The target is an HTH merR-type domain-containing protein.

Target sequence: MAGTRSGRTYSIKEVAALVGLPASTLRYYEDVSVIPAIARDPSSGHRIYQEDDLELLTWVSCLSASGMSIADMREYVRSGLGGERDISEFITLLEQQDERLREEAQILELRREFLRTKVSYWRAIRGGDTQEAERLDAAARALAERLKAWS

Starting binder: LEILEELLKNNNFELFYYYFIYYYELFEKSDDDDDDDDSEDYKVMIKLYHLADEFQEKTGIAIMDLLI

Folding the sequences together gives this model.
């Protein structure tokens, strides 16, 4: 992870294409210090990204895709800068995001269960099984109430 | 942009989402790949990004991820 030995540089447009983020997002991440300041061309003022910048932004794009907040991404990147990494902080930030994703997954699974119950309900109706249809209707209503409680 | 701030303060998240997308698309078109941080359109975009961050803190929804 030593400095840039390659010498290759990239424009903001090239970096945006490579990491899959809009150019405006790359500029915003610099503005709010998710990433360090990017070197500028003295004549044009345009950003000159280096290989180390691209590698960092690749990881930042992955953190962003996981839904990590700007504040958490900033702390994650900061914990890796300055020569000594704070591994405990990396773990804390990732565990917190994993917990948020677990909660989202629970809601998603509840939605899937509701849909499967409604499918079974209509199959019971189609098959003339009135008793099963009444049971499934009650189950679907209970699931719907749990979904409302989550909102 | 003041309407977005008011909608967020009042927890009107559905209207916030619709107005946010409208303003984002309007100013993103004018803030092209010129790499000009002094443009007025970019300054509006920065404000929109801050509002999206606040929206995410309130709702858990990463509205900016929907723009990719």
């Amino acid at each position: 992870m030593a400095g840039t030995r390659s010498g290759r540089t990239y424009s903001i447009k090239e970096v945006a294409a490579l990491v899959g983020l809009p150019a405006s997002t790359l500029r915003y991440y610099e503005d709010v210090s998710v990433i360090p300041a990017i070197a500028r061309d003295p004549s044009s003022g345009h950003r000159i990204y280096q290989e180390d910048d691209l590698e960092l932004l690749t990881w930042v794009s992955c953190l962003s895709a996981s839904g990590m907040s700007i504040a958490d991404m900033r702390e994650y990147v900061r914990s890796g800068l300055g020569g000594e990494r704070d591994i405990s902080e990396f773990i804390t930030l990732l565990e917190q995001q994993d917990e948020r994703l677990r909660e989202e997954a629970q809601i998603l699974e509840l939605r899937r269960e509701f849909l499967r119950t409604k499918v079974s309900y209509w199959r019971a109706i189609r098959g003339g099984d009135t008793q099963e249809a009444e049971r499934l209707d009650a189950a679907a209503r209970a699931l719907a109430e749990r979904l409302k409680a989550w909102s | 942009l003041e309407i977005l701030e008011e909608l967020l303060k009042n927890n009107n998240f559905e209207l916030f989402y619709y107005y946010f997308i409208y303003y984002y698309e309007l100013f993103e078109k004018s803030d092209d790949d010129d790499d000009d941080d002094d443009s007025e359109d970019y300054k509006v975009m920065i404000k929109l990004y801050h509002l999206a961050d606040e929206f995410q803190e309130k709702t858990g929804i990463a509205i900016m991820d929907l723009l990719i």

All structures, and all judgments of whether binding rises, falls or holds, are computed rather than measured.

## Trial 1: D31H, D32E

Binder Asp31 forms a salt bridge with target Arg27, which its loop neighbour Asp32 only grazes. Predicted binding is about the same after both substitutions, and the starting design is kept. The variant cannot be placed reliably on the target, so its contacts are unknown.

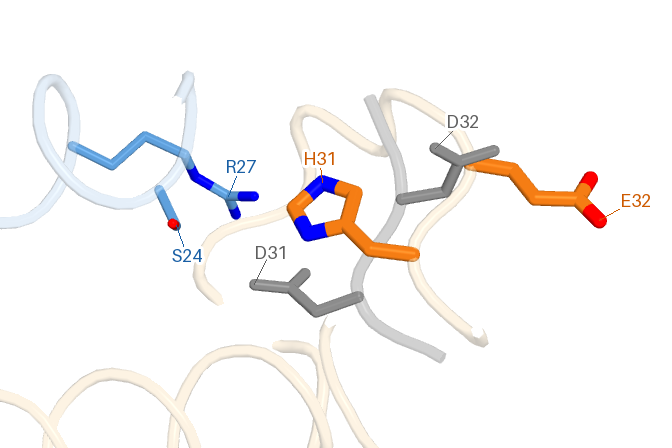
D31H and D32E, with old side chains in gray, new ones in orange, and target Ser24 and Arg27 in blue. The close-ups each come from a single predicted structure, whose polar contacts are dashed; a bond that most other predictions lack is treated as absent in the text.

## Trial 2: D37N, M45Q, H50A

The binder's loop residue Asp37 pairs with target Arg27, Arg40 and Arg47, while Met45 and His50, in its third helix, rest against target Ser24 and Tyr28, respectively. Together, the substitutions are predicted to diminish binding. No dependable pose emerges; lost charge or lost packing could be responsible.

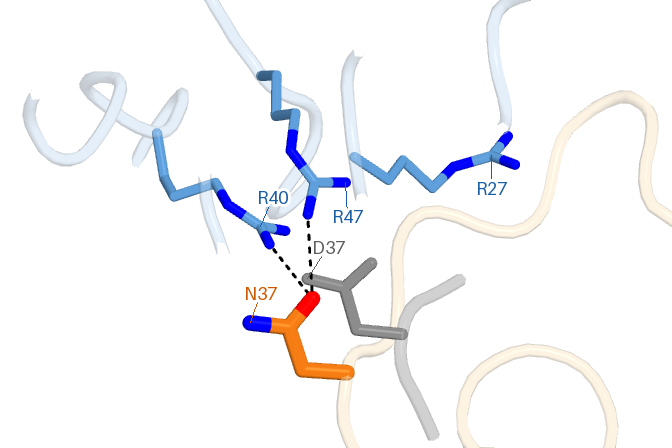
D37N with target Arg27, Arg40 and Arg47.

## Trial 3: D41P

Asp41, in binder helix 3, has no consistent target contact. With proline, the modelled interaction holds steady. Pro41 also stays clear of the target. Binder His50 gains a hydrogen bond to target Asp31, perhaps offsetting the bonds that binder Asp36 and Asp37 lose to target Arg27.

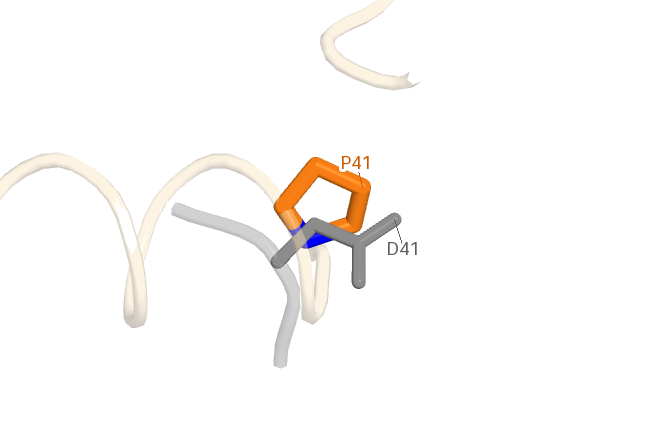
D41P, with no target residue near enough to draw.

## Trial 4: D37F, Q56K

Binder Asp37 engages the target's arginine cluster, and Gln56 in helix 3 hydrogen-bonds to the backbone of target Gly67. Replacing both leaves predicted binding essentially unchanged. Phe37 merely brushes target Arg40, Lys56 does the same at Gly67, and neighbouring loop contacts disappear. These losses do not explain the neutral result.

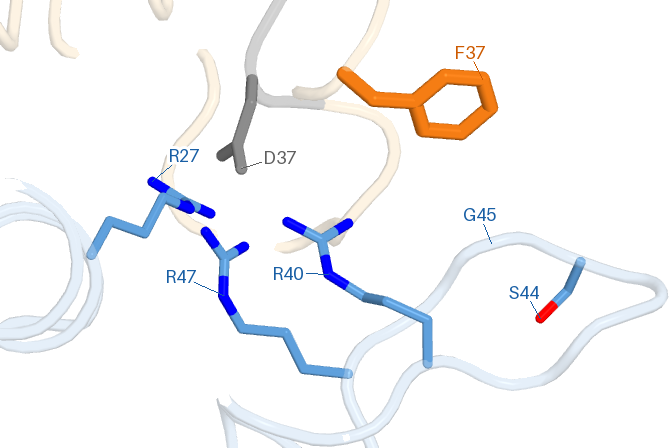
D37F amid target residues including Arg27, Arg40 and Arg47.

## Trial 5: D36E

Asp36, in the binder loop, hydrogen-bonds through its backbone to target Arg27. Lengthening its side chain has no clear effect on computed binding. A backbone contact might well tolerate this, but the new pose is too uncertain to tell.

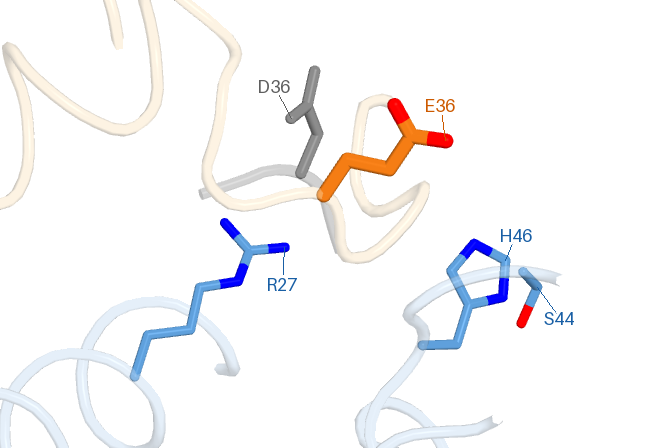
D36E with target Arg27, Ser44 and His46.

## Trial 6: I68V

Ile68, the binder's C-terminal residue, makes no lasting contact with the target. Valine is predicted to preserve binding. It too lacks a steady partner, which probably makes its smaller size unimportant.

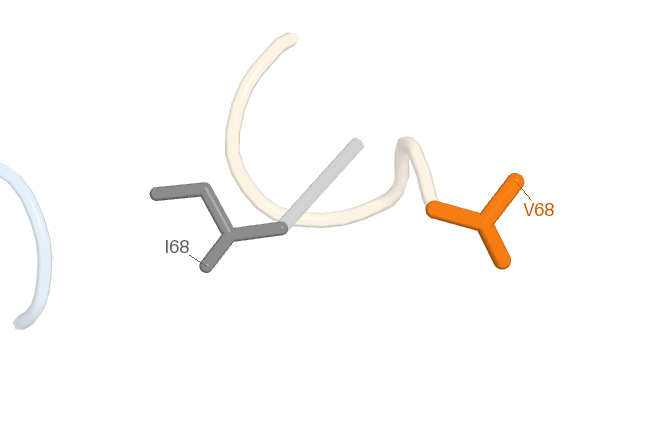
I68V, with the old binder overlaid on the new pose and no target residue close enough to show.

## Trial 7: D35N, I46L

Binder Asp35 lies against target Ile12, His46 and Arg47, forming a salt bridge with Arg47 and a hydrogen bond to its backbone. Binder Ile46, in helix 3, meets target Tyr28 and Asp31. The modelled interaction is about as strong after both substitutions. Leu46 keeps the same partners, as suits a similar hydrophobic residue, but Asn35 disengages, and why this carries no evident cost is unclear.

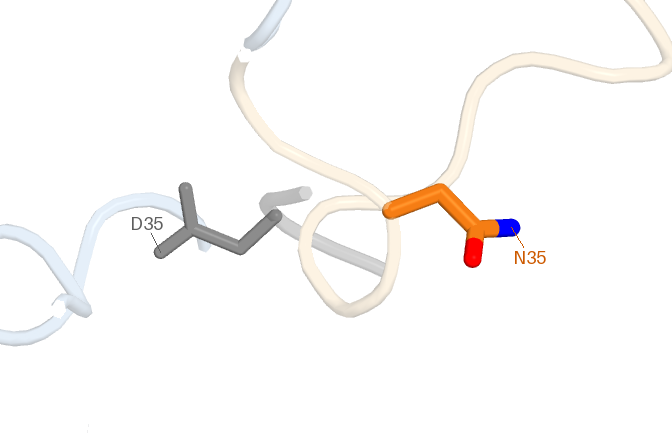
D35N, with the old binder superposed on the new pose and no target residue within drawing range.

## Trial 8: D37K, Y49F

Binder Asp37 pairs with the target arginines. Tyr49, in binder helix 3, sits against target Ser24, Thr25 and Tyr28 and hydrogen-bonds to Ser24 and Thr25. The modelled interaction gets weaker, and the variant has no trustworthy pose. Placing lysine among arginines or removing the tyrosine hydroxyl could each contribute.

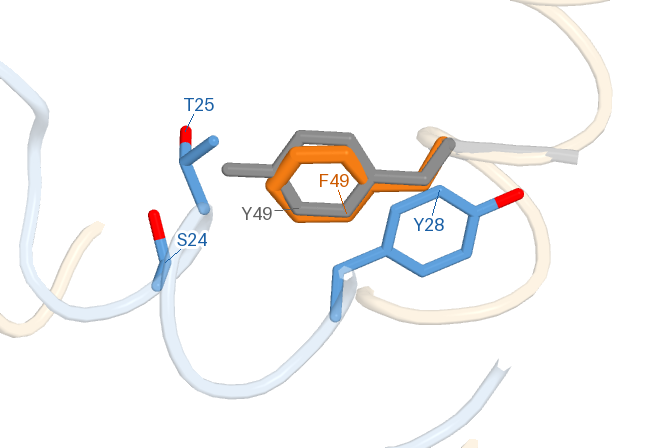
Y49F with target Ser24, Thr25 and Tyr28.

## Trial 9: I68F

An aromatic residue replaces the binder's unengaged terminal Ile68. Predicted binding stays level. Phe68 settles against target Pro22, but this contact at the chain end apparently adds little.

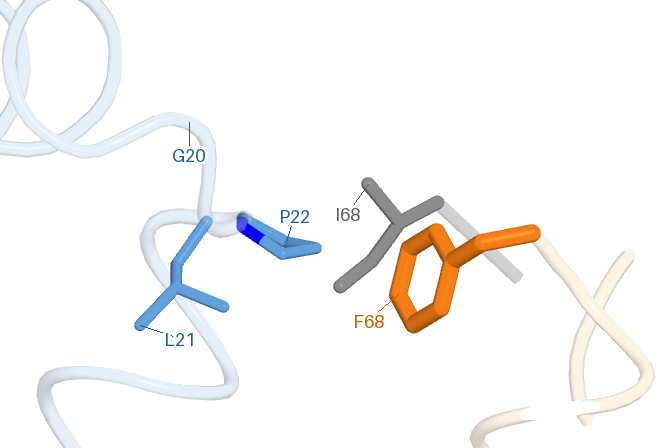
I68F with target Gly20, Leu21 and Pro22.

## Trial 10: D31P, D33I, D37E

In the binder loop, Asp31 pairs with target Arg27, Asp33 skims target Lys13, and Asp37 bridges the arginine cluster. This combination is predicted to diminish binding. Without a reliable pose, reduced negative charge and altered loop geometry remain only possible causes.

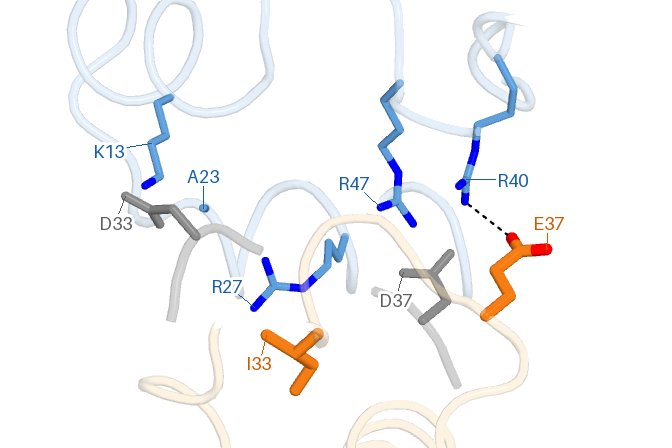
D37E and D33I with target Lys13, Ala23, Arg27, Arg40 and Arg47.

## Trial 11: D31N, E57D, I68A

Binder Asp31 forms a salt bridge with target Arg27, whereas Glu57 in helix 3 and terminal Ile68 have no regular partners. Computed binding hardly moves, and the starting sequence remains the best design so far. Asn31 only grazes Arg27, and Asp57 and Ala68 stay unengaged, suggesting that this salt bridge is dispensable.

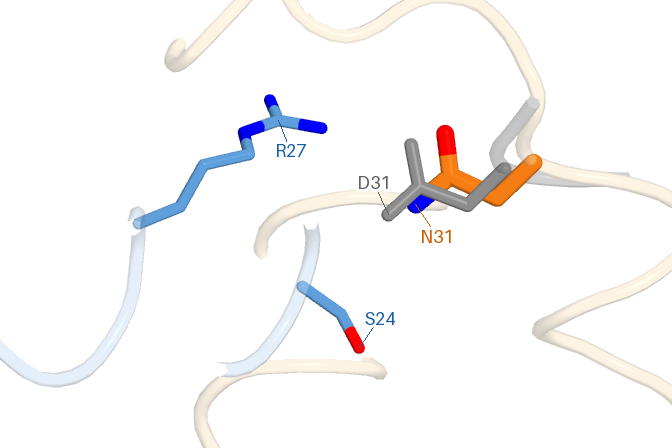
D31N with target Ser24 and Arg27.

## Trial 12: Y42W

Tyr42, in binder helix 3, leans on target Arg27. With tryptophan, the modelled interaction gets much stronger, and this becomes the best design so far.

Trp42 contacts Ser24, Arg27 and Tyr28 along a target helix. Its larger indole ring probably covers this surface more fully, offering a broad face suited to both arginine and aromatic neighbours. The binder loop may benefit too: Asp34 gains packing with target Ala23 and a salt bridge to Arg27, and the Asp35 backbone bonds to target Arg40. Binder Ile46, however, loses its packing with target Tyr28.

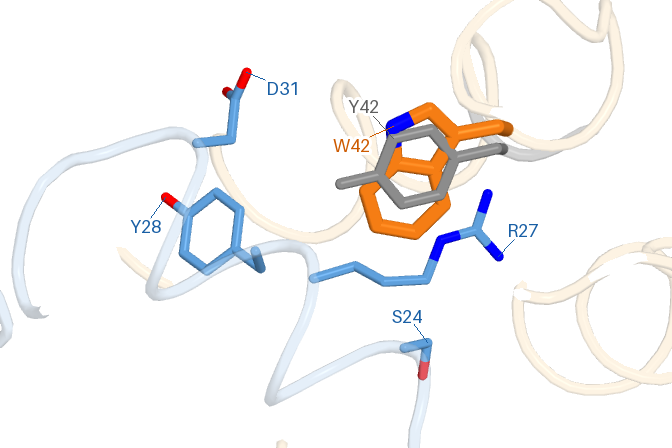
Y42W with target Ser24, Arg27, Tyr28 and Asp31.

## Trial 13: D31E

In the Trp42 design, binder Asp31 still pairs with target Arg27. Glutamate weakens the modelled interaction. Glu31 only brushes target Ser24 and Arg27, while binder Asp34 loses its packing with target Ile12 and Ala23 and its backbone hydrogen bond to Arg27. Since charge is conserved, the longer side chain may be unsettling the loop.

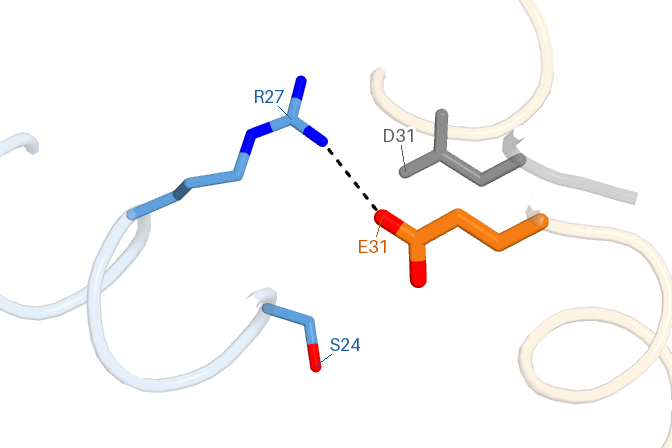
D31E with target Ser24 and Arg27.

## Trial 14: D37S, D65A

Binder Asp37 bridges the target arginines, and Asp65, in helix 4, lightly touches target Ser64. The pair of substitutions is predicted to diminish binding and is not retained. Ser37 has no stable partner, and the new alanine skims target Ser64, Ala65 and Gly67. Loop contacts rearrange, with binder Asp34 losing its bonds to target Arg27. Loss of the Asp37 charge is a plausible cause, though it is not isolated here and was tolerated in trial 4.

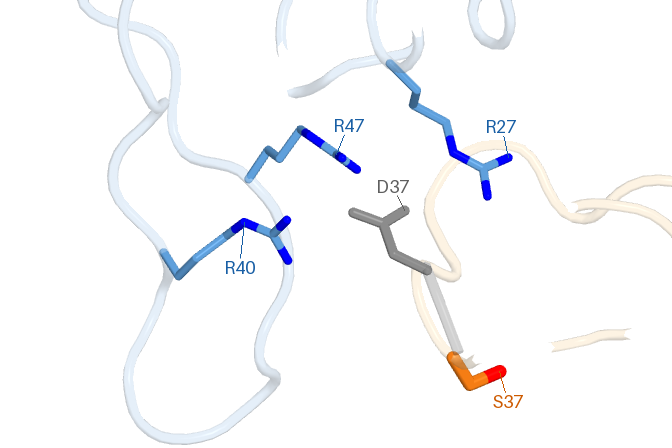
D37S with target Arg27, Arg40 and Arg47.

## Trial 15: D65A, I68Q

In the best design so far, binder Asp65 grazes target Ser64, and Ile68 grazes target Gly20 and Pro22. These substitutions are predicted to boost binding, and both are carried forward alongside Y42W.

Gln68 rests on target Pro22, while binder Ala65 stays marginal, near target Ser64 and Gly67. Binder Ile46, Gln56 and Ala62 gain packing with target Tyr28, Ser69 and Gly67, respectively, although the acidic loop loses some polar contacts. A closer fit of the C-terminal region may explain the gain, but neither substitution can be credited alone.

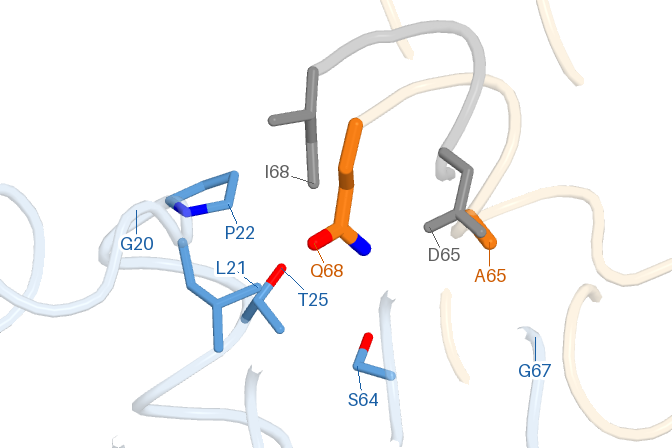
I68Q and D65A with target residues including Gly20, Pro22, Ser64 and Gly67.

## Trial 16: D31I, I46K, A65V

Binder Asp31 pairs with target Arg27, binder Ile46 lies against target Tyr28 and Asp31, and binder Ala65 skims target Ser64 and Gly67. The modelled interaction gets stronger, and all three substitutions are kept.

Lys46 preserves the packing and adds a salt bridge to target Asp31, while Ile31 and Val65 make only glancing contacts. Binder Glu28 gains a hydrogen bond to target Ser24 as Tyr49 loses its own, and binder Asp34 recovers bonds to target Arg27 and Arg47. Lysine plausibly suits its site, with a hydrocarbon stem for the tyrosine and a positive tip for the aspartate, but its contribution is not isolated.

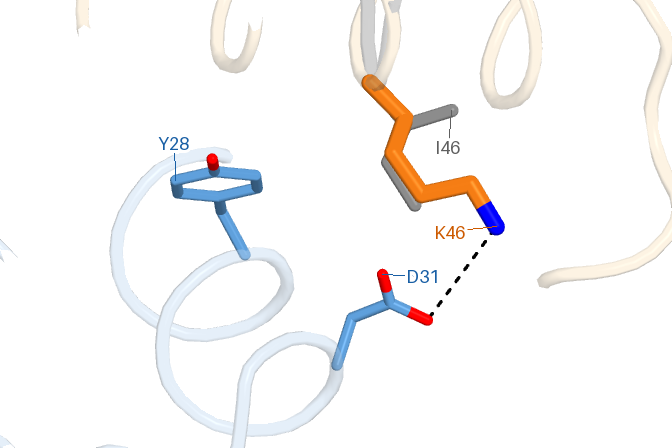
I46K with target Tyr28 and Asp31.

## The final design and what the predictions favor

The best design overall comes from trial 16. It carries D31I, Y42W, I46K, D65V and I68Q, has a confidently modelled interface, and is predicted to bind far more strongly than the starting binder.

Final binder: LEILEELLKNNNFELFYYYFIYYYELFEKSIDDDDDDDSEDWKVMKKLYHLADEFQEKTGIAIMVLLQ

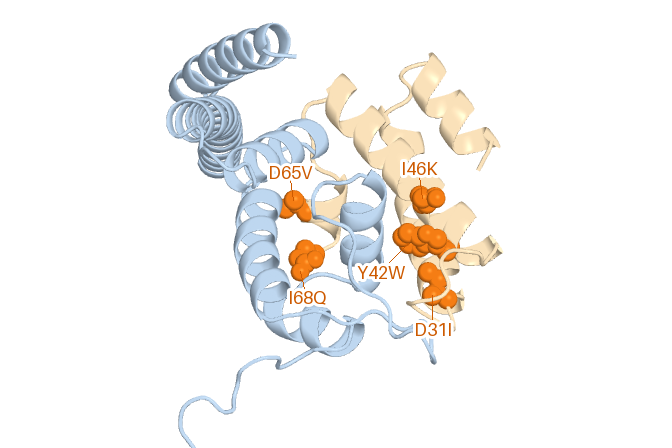
The final complex, with the target in pale blue, the binder in pale orange, and side chains that differ from the start as orange spheres.

The predictions favor a binder helix that covers target Ser24, Thr25, Arg27 and Tyr28. The clearest preference is for a large aromatic residue, tryptophan, at binder position 42. Lysine at 46 complements target Asp31, although its support comes from a combined change. Binder Tyr49, His50 and Asp53 supply both packing and hydrogen bonds around target Thr25 and Tyr28, while binder Gln56 and Ala62 meet the target loop around Gly67.

The modelled interface also sets an acidic binder loop, chiefly Asp34, Asp35 and Asp37, against target Arg27, Arg40 and Arg47. Aspartate is the safer choice at 37, since most combinations replacing it diminish predicted binding. Binder position 31 need not be acidic, and glutamate there is best avoided, as are the combinations that remove Asp37 together with Tyr49 or with Met45 and His50. At the binder's C-terminus, alanine or valine at 65 with glutamine at 68 appears in the favored designs, whereas exchanging one hydrophobic residue for another at 68 brings no predicted gain.